A nanobody against a halobacterial output domain

The target is a halobacterial output domain-containing protein from Halococcoides cellulosivorans. The site on it consists of a beta strand together with nearby helices and loops. The binder is a nanobody of 126 residues, numbered sequentially along its chain rather than by an antibody scheme. All structures and binding outcomes here are predictions drawn from modeled complexes, not measurements.

Target sequence: MAPSTAVVETVAYATDRDPTTLDPLYEAIDPDALDRLIRSSADRSAEAVVRFSYLDCTITVRADGTVVVDR

Starting nanobody: EVQLQASGGGLVQAGGSLRLSCAASGRTLSNYVFAWFRQAPGKEREFVTAISGSSGETSYTDSVKGRFTISRDNAKNTVYLEMNSLKPEDTAVYYCATLQLAKGAIIFLSSFYKYWGQGTQVTVSS

The target's strand runs from V49 to S53, preceded by E47 and A48 in a loop. Target A28, A33, L37 and S41 lie in helices, and I29 and D30 in a loop.

The starting nanobody meets this surface mainly through its CDR3 loop. Binder I106 and F108 form backbone-to-backbone hydrogen bonds with target R51 and V49, respectively, as neighboring strands do in a sheet. Around them, binder I107 rests on target V50, L109 on E47 and V49, F112 on L37, S41 and V49, and K103 on E27, A28 and I29. From CDR2, binder T58 and S59 hydrogen bond to target R51. Each candidate is made from the running best and compared with it.

Introducing F108M is predicted to lower binding to the target. The phenylalanine in CDR3 lies across target A48, V49, V50 and R51, and with methionine in its place the model cannot position the binder reliably. Methionine is also hydrophobic, but a flexible chain probably covers this stretch of strand less well than a flat ring. The swap is dropped.

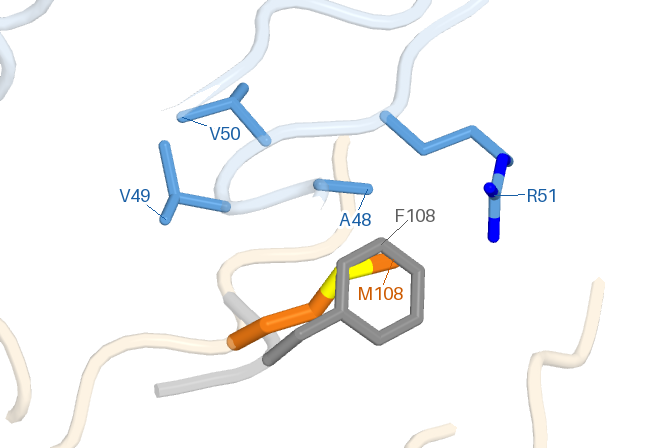
F108M beside target A48, V49, V50 and R51, with the old side chain in gray, the new one in orange and target residues in blue. These views use one predicted model apiece and draw its polar contacts as dashes; the text follows the consensus of the predictions, so the two can differ.

What is modeled next is F108P, and it appears to impair binding severely. The ring's contacts along the target strand give way to an uncertain pose. Proline has no backbone NH to donate and restricts the chain's shape, so it plausibly disturbs the pairing with target V49 as well as removing the aromatic surface. F108 stays.

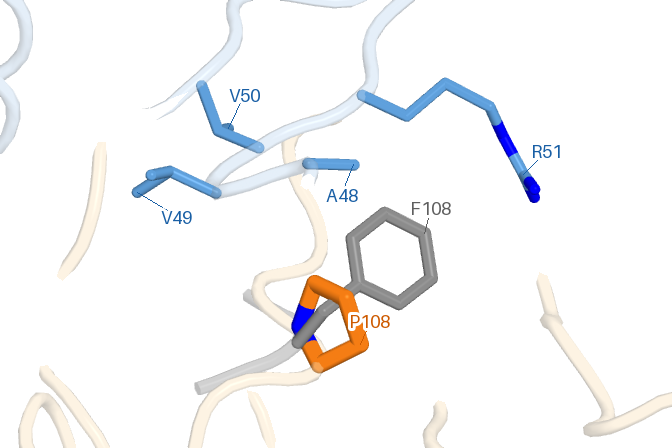
F108P laid onto the earlier design's pose, with target A48, V49, V50 and R51.

Against the running best, L99V is predicted to leave binding about the same. This CDR3 position only grazes target L37, whether it holds leucine or the shorter valine. Elsewhere, binder L101 gains contact with target A33 and I107 with L37, while binder K103 loses target E27 and F108 loses V50. These shifts may offset one another, and the swap is not kept.

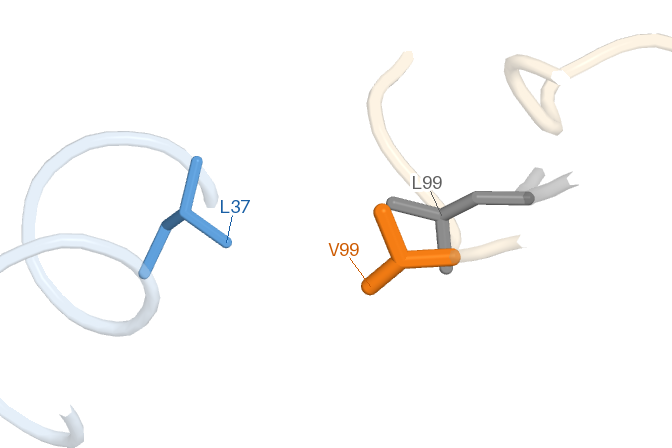
L99V with target L37.

When T58V is modeled, the complex is essentially unaffected. Valine resembles threonine in shape but has a methyl in place of the hydroxyl. The backbone hydrogen bond between this CDR2 residue and target R51 fades to a glancing contact, and binder K103 loses target I29. That bond seems to contribute little. The starting design remains the running best.

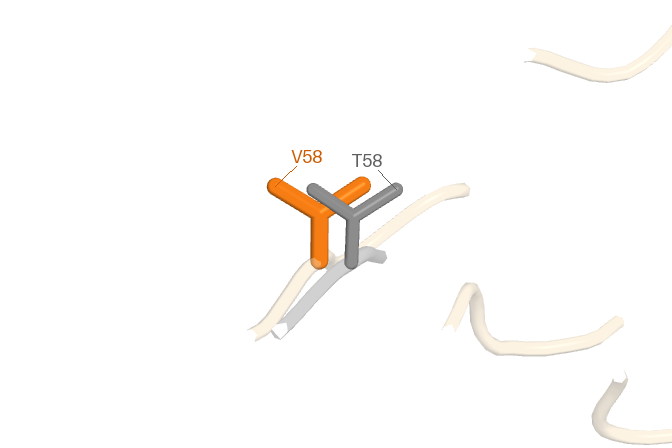
T58V, with no target residue near enough to be drawn.

For F108I, the predicted consequence is a large loss in complex formation. Where phenylalanine spans target A48 to R51, isoleucine yields no dependable placement. It branches close to the backbone and lacks the ring's reach. Taken with methionine, this suggests that hydrophobicity alone is not enough here, and F108 is retained.

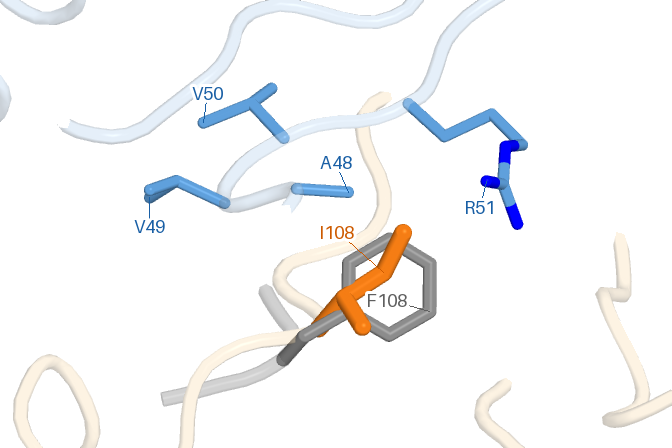
F108I with target A48, V49, V50 and R51.

The computed effect of S59E on binding is roughly neutral. In CDR2, serine's hydrogen bond to target R51 is replaced by a salt bridge, with the glutamate lying against the arginine. Meanwhile binder K103 loses target A28 and I29. An exposed charge pair often gains little, because both partners must give up water, and the lost contacts may cancel what it does gain. S59 stays.

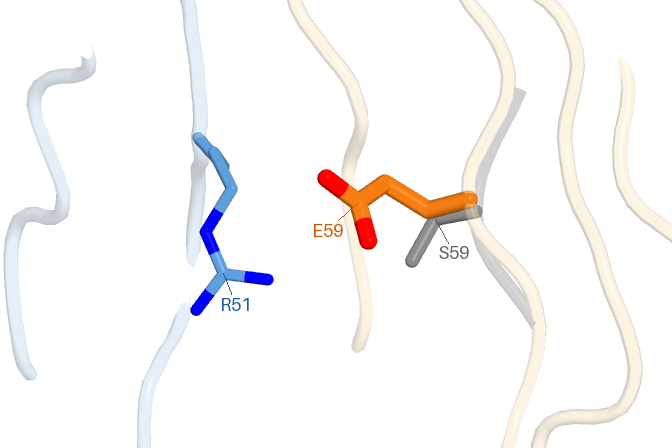
S59E with target R51.

Introducing G104D is expected to raise binding to the target. The CDR3 glycine brushes target A28 and R51, whereas the aspartate brushes F52. Such faint contacts do not explain the gain, although replacing a flexible glycine could steady the loop. This candidate becomes the running best, and G104D is carried forward.

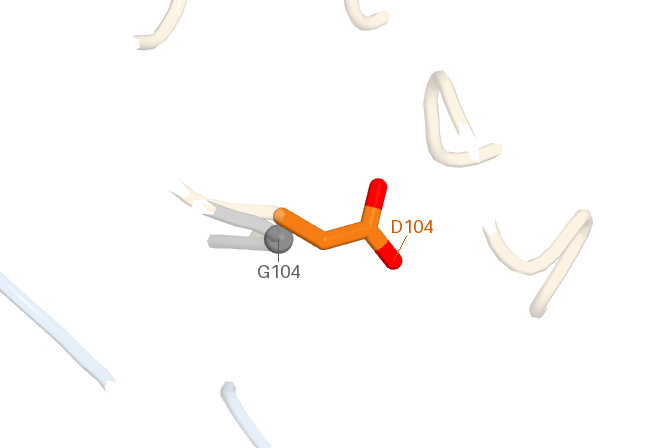
G104D, with no target residue near enough to be drawn.

The swap modeled in this case is L109Q, and it appears to leave binding largely unaffected. In the running best, this CDR3 leucine sits against target V49. Glutamine keeps that contact and adds a hydrogen bond to target S41 on a helix. The new bond may only repay the cost of taking an amide out of water. L109 is kept.

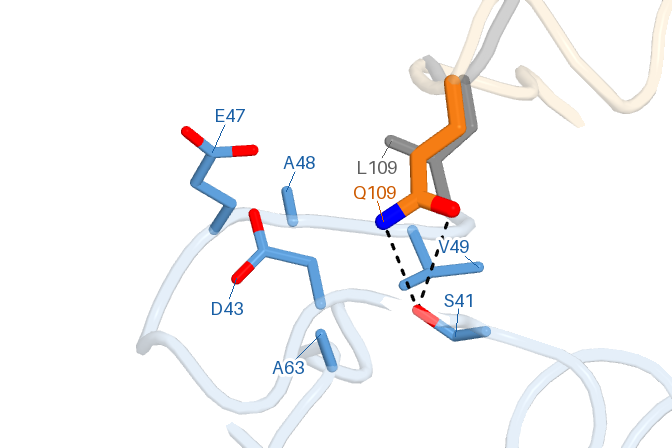
L109Q with target S41, D43, E47, A48, V49 and A63.

Against the running best, K103G is predicted to make a poorer binder. The CDR3 lysine lies along target E27, A28 and I29, while glycine leaves only a trace of contact with A28. Lysine offers a long hydrocarbon stem as well as a positive charge near the acidic E27. Losing these, perhaps along with a looser loop, probably accounts for the drop. K103 stays.

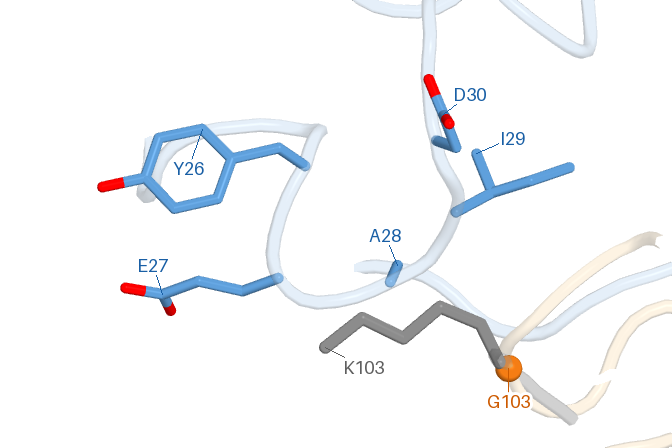
K103G with target Y26, E27, A28, I29 and D30.

When S59L is modeled, the complex is strongly destabilized. In the running best the serine scarcely reaches target R51, yet with leucine the binder has no reliable pose. Since glutamate is tolerated here in the starting design, size alone is an unlikely cause. A branched, nonpolar group may be ill suited beside the charged arginine. The swap is discarded.

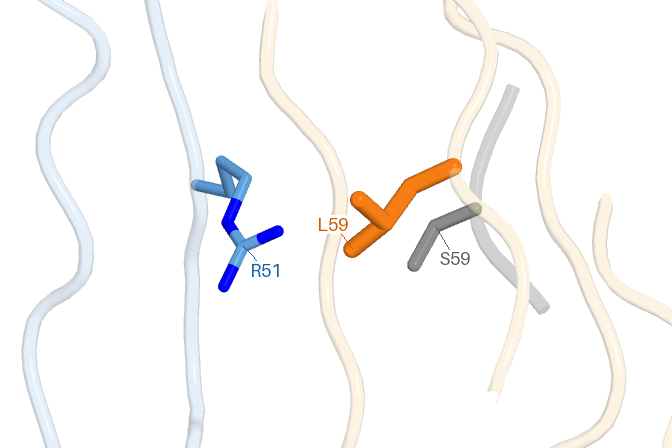
S59L with target R51.

For I106F, the modeled consequence is a large loss of binding. Both the old and the new CDR3 residue make the backbone hydrogen bond with target R51, so the contacts do not explain the result. One possibility is that isoleucine, whose branching favors an extended backbone, fits this paired segment better than a bulky ring. I106 is retained.

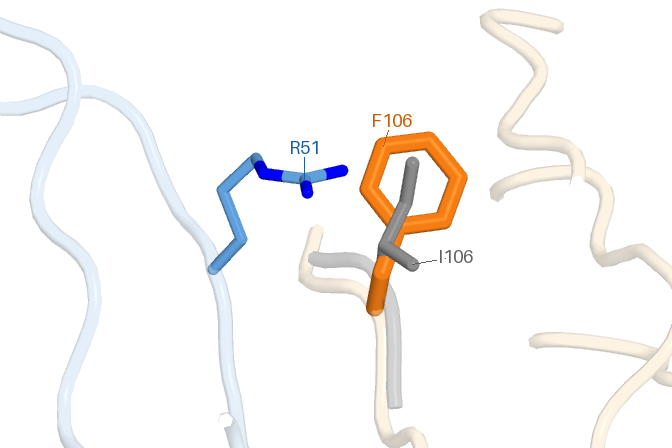
I106F with target R51.

The predicted effect of A102S on binding is favorable. The CDR3 alanine has no consistent contact with the target, while serine just reaches target D30. A small hydroxyl may suit the surroundings of that acidic loop residue better than a methyl, though so light a contact is thin evidence. The running best now carries A102S+G104D.

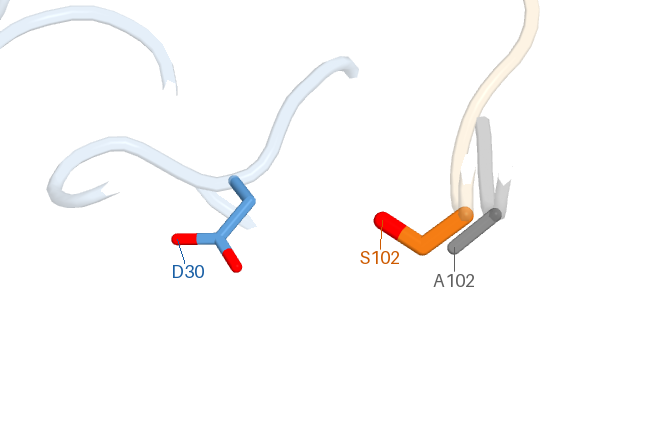
A102S with target D30.

Introducing L109F is predicted to lower binding sharply. Leucine rests on target V49, and phenylalanine extends that contact to E47 and A63. The wider footprint does not itself explain the loss, but the rigid ring may crowd a space that accepts the more adaptable leucine and glutamine. Touching more of the target need not mean fitting it better, and L109 stays.

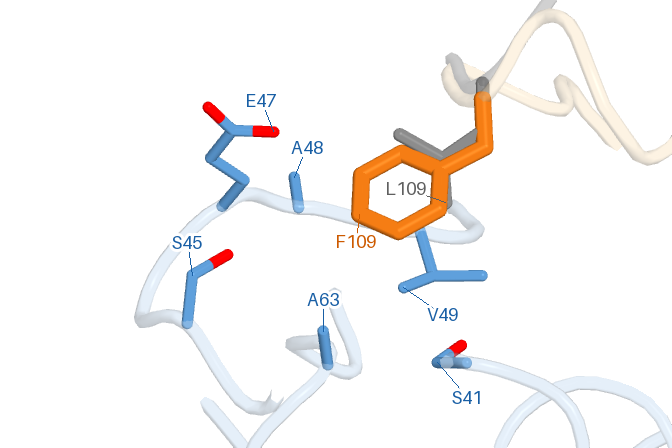
L109F with target S41, S45, E47, A48, V49 and A63.

What is modeled here is F108V, and it appears to impair binding greatly. The ring's coverage of target A48 to R51 is replaced by a pose too uncertain to interpret. Valine favors strands, so a preference for that backbone shape seems unable to make up for the missing aromatic surface. The running best is unchanged.

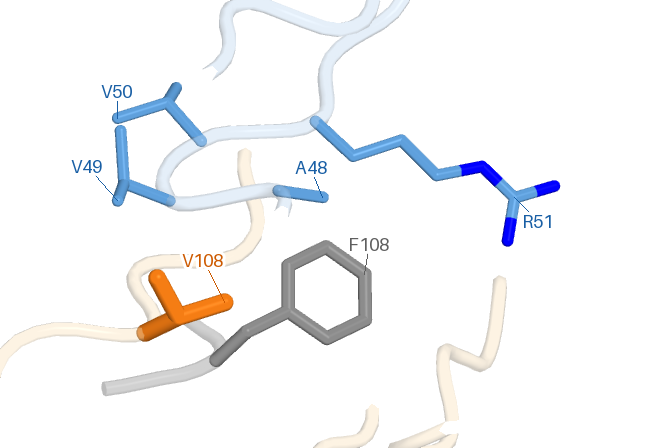
F108V with target A48, V49, V50 and R51.

Against the running best, I106Y is predicted to make a far poorer binder. Isoleucine pairs its backbone with target R51, whereas the tyrosine candidate cannot be placed with confidence. Together with phenylalanine, this suggests that a large ring fits poorly here, with or without a hydroxyl. The swap is dropped.

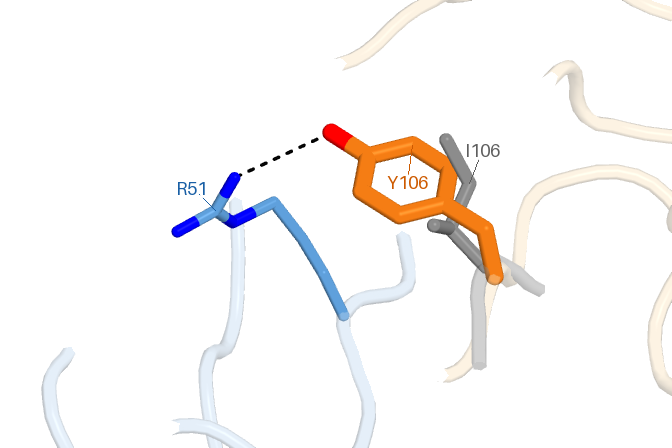
I106Y with target R51.

When F112A is modeled, the complex is greatly stabilized. In the running best, this CDR3 phenylalanine touches both target L37 on a helix and V49 on the strand. Alanine keeps only L37, and binder I107 shifts its contact from target V50 to L37. A reasonable inference is that the ring is too bulky for this spot and that trimming it lets the loop settle. The running best becomes A102S+G104D+F112A.

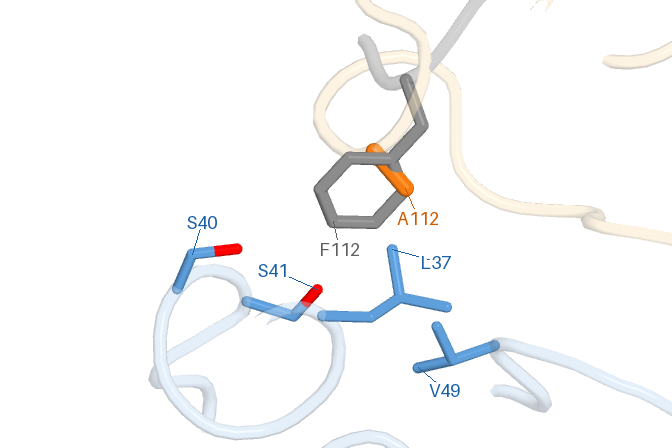
F112A with target L37, S40, S41 and V49.

For D104S, the predicted consequence is little difference in binding. In the current running best, the aspartate hydrogen bonds to both the backbone and the side chain of target S53, contacts it does not show when first introduced. Serine keeps the backbone bond, and binder I107 loses target L37. The negative charge therefore seems dispensable as long as a small polar group remains. D104 is kept.

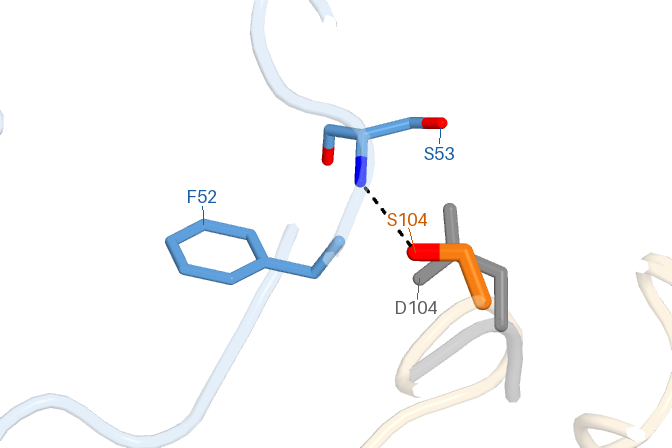
D104S with target F52 and S53.

The computed effect of I106D on binding is severely detrimental. The backbone pairing with target R51 gives way to an unreliable pose. An acid near an arginine might look attractive, but this position engages R51 through the main chain, and aspartate is a poor strand former. With the aromatic swaps, this points to a need for isoleucine's compact, branched, nonpolar shape. I106 stays.

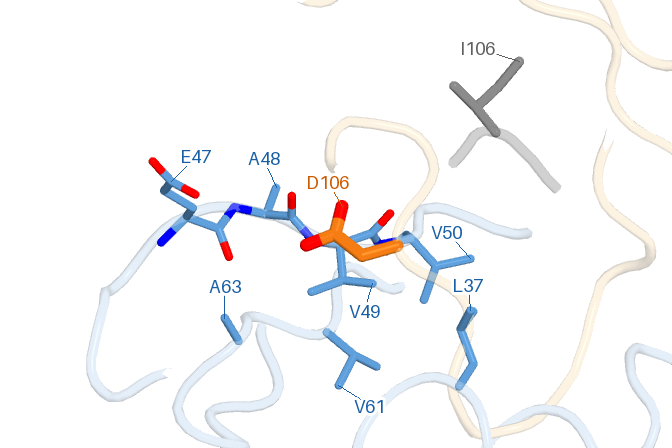
I106D laid onto the earlier design's pose, with target L37, E47, A48, V49, V50, V61 and A63.

The best design overall is A102S+G104D+F112A, which is predicted to bind far better than the starting nanobody and has a confidently modeled interface.

Final nanobody: EVQLQASGGGLVQAGGSLRLSCAASGRTLSNYVFAWFRQAPGKEREFVTAISGSSGETSYTDSVKGRFTISRDNAKNTVYLEMNSLKPEDTAVYYCATLQLSKDAIIFLSSAYKYWGQGTQVTVSS

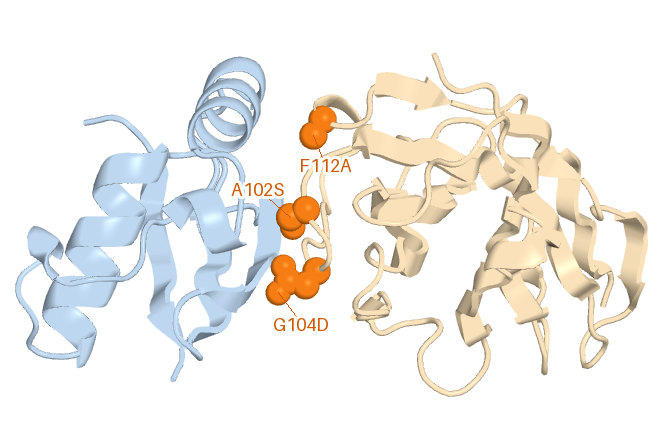
The whole final complex, with the target in pale blue, the binder in pale orange and the side chains of A102S+G104D+F112A as orange spheres.

For this target, the predictions favor a CDR3 that pairs with the strand, with binder I106 bonded to the backbone of target R51 and F108 to that of V49. Position 106 does best with isoleucine, and position 108 with a phenylalanine ring over target A48, V50 and R51. Beside them, binder 109 accepts leucine or glutamine against target V49. On the helical side, the models prefer a small alanine at binder 112, which shares target L37 with binder I107, while binder L101 covers target I29 and A33.

Around that core, the predictions favor serine at binder 102, which ends up against target I29, the long lysine over glycine at 103, and a small polar residue at 104 that can hydrogen bond to target S53. In CDR2 they favor keeping position 59 polar, with no clear reward for a salt bridge. What they advise against is leucine at binder 59, aspartate at 106, aromatic bulk at 106, 109 or 112, and giving up the ring at 108.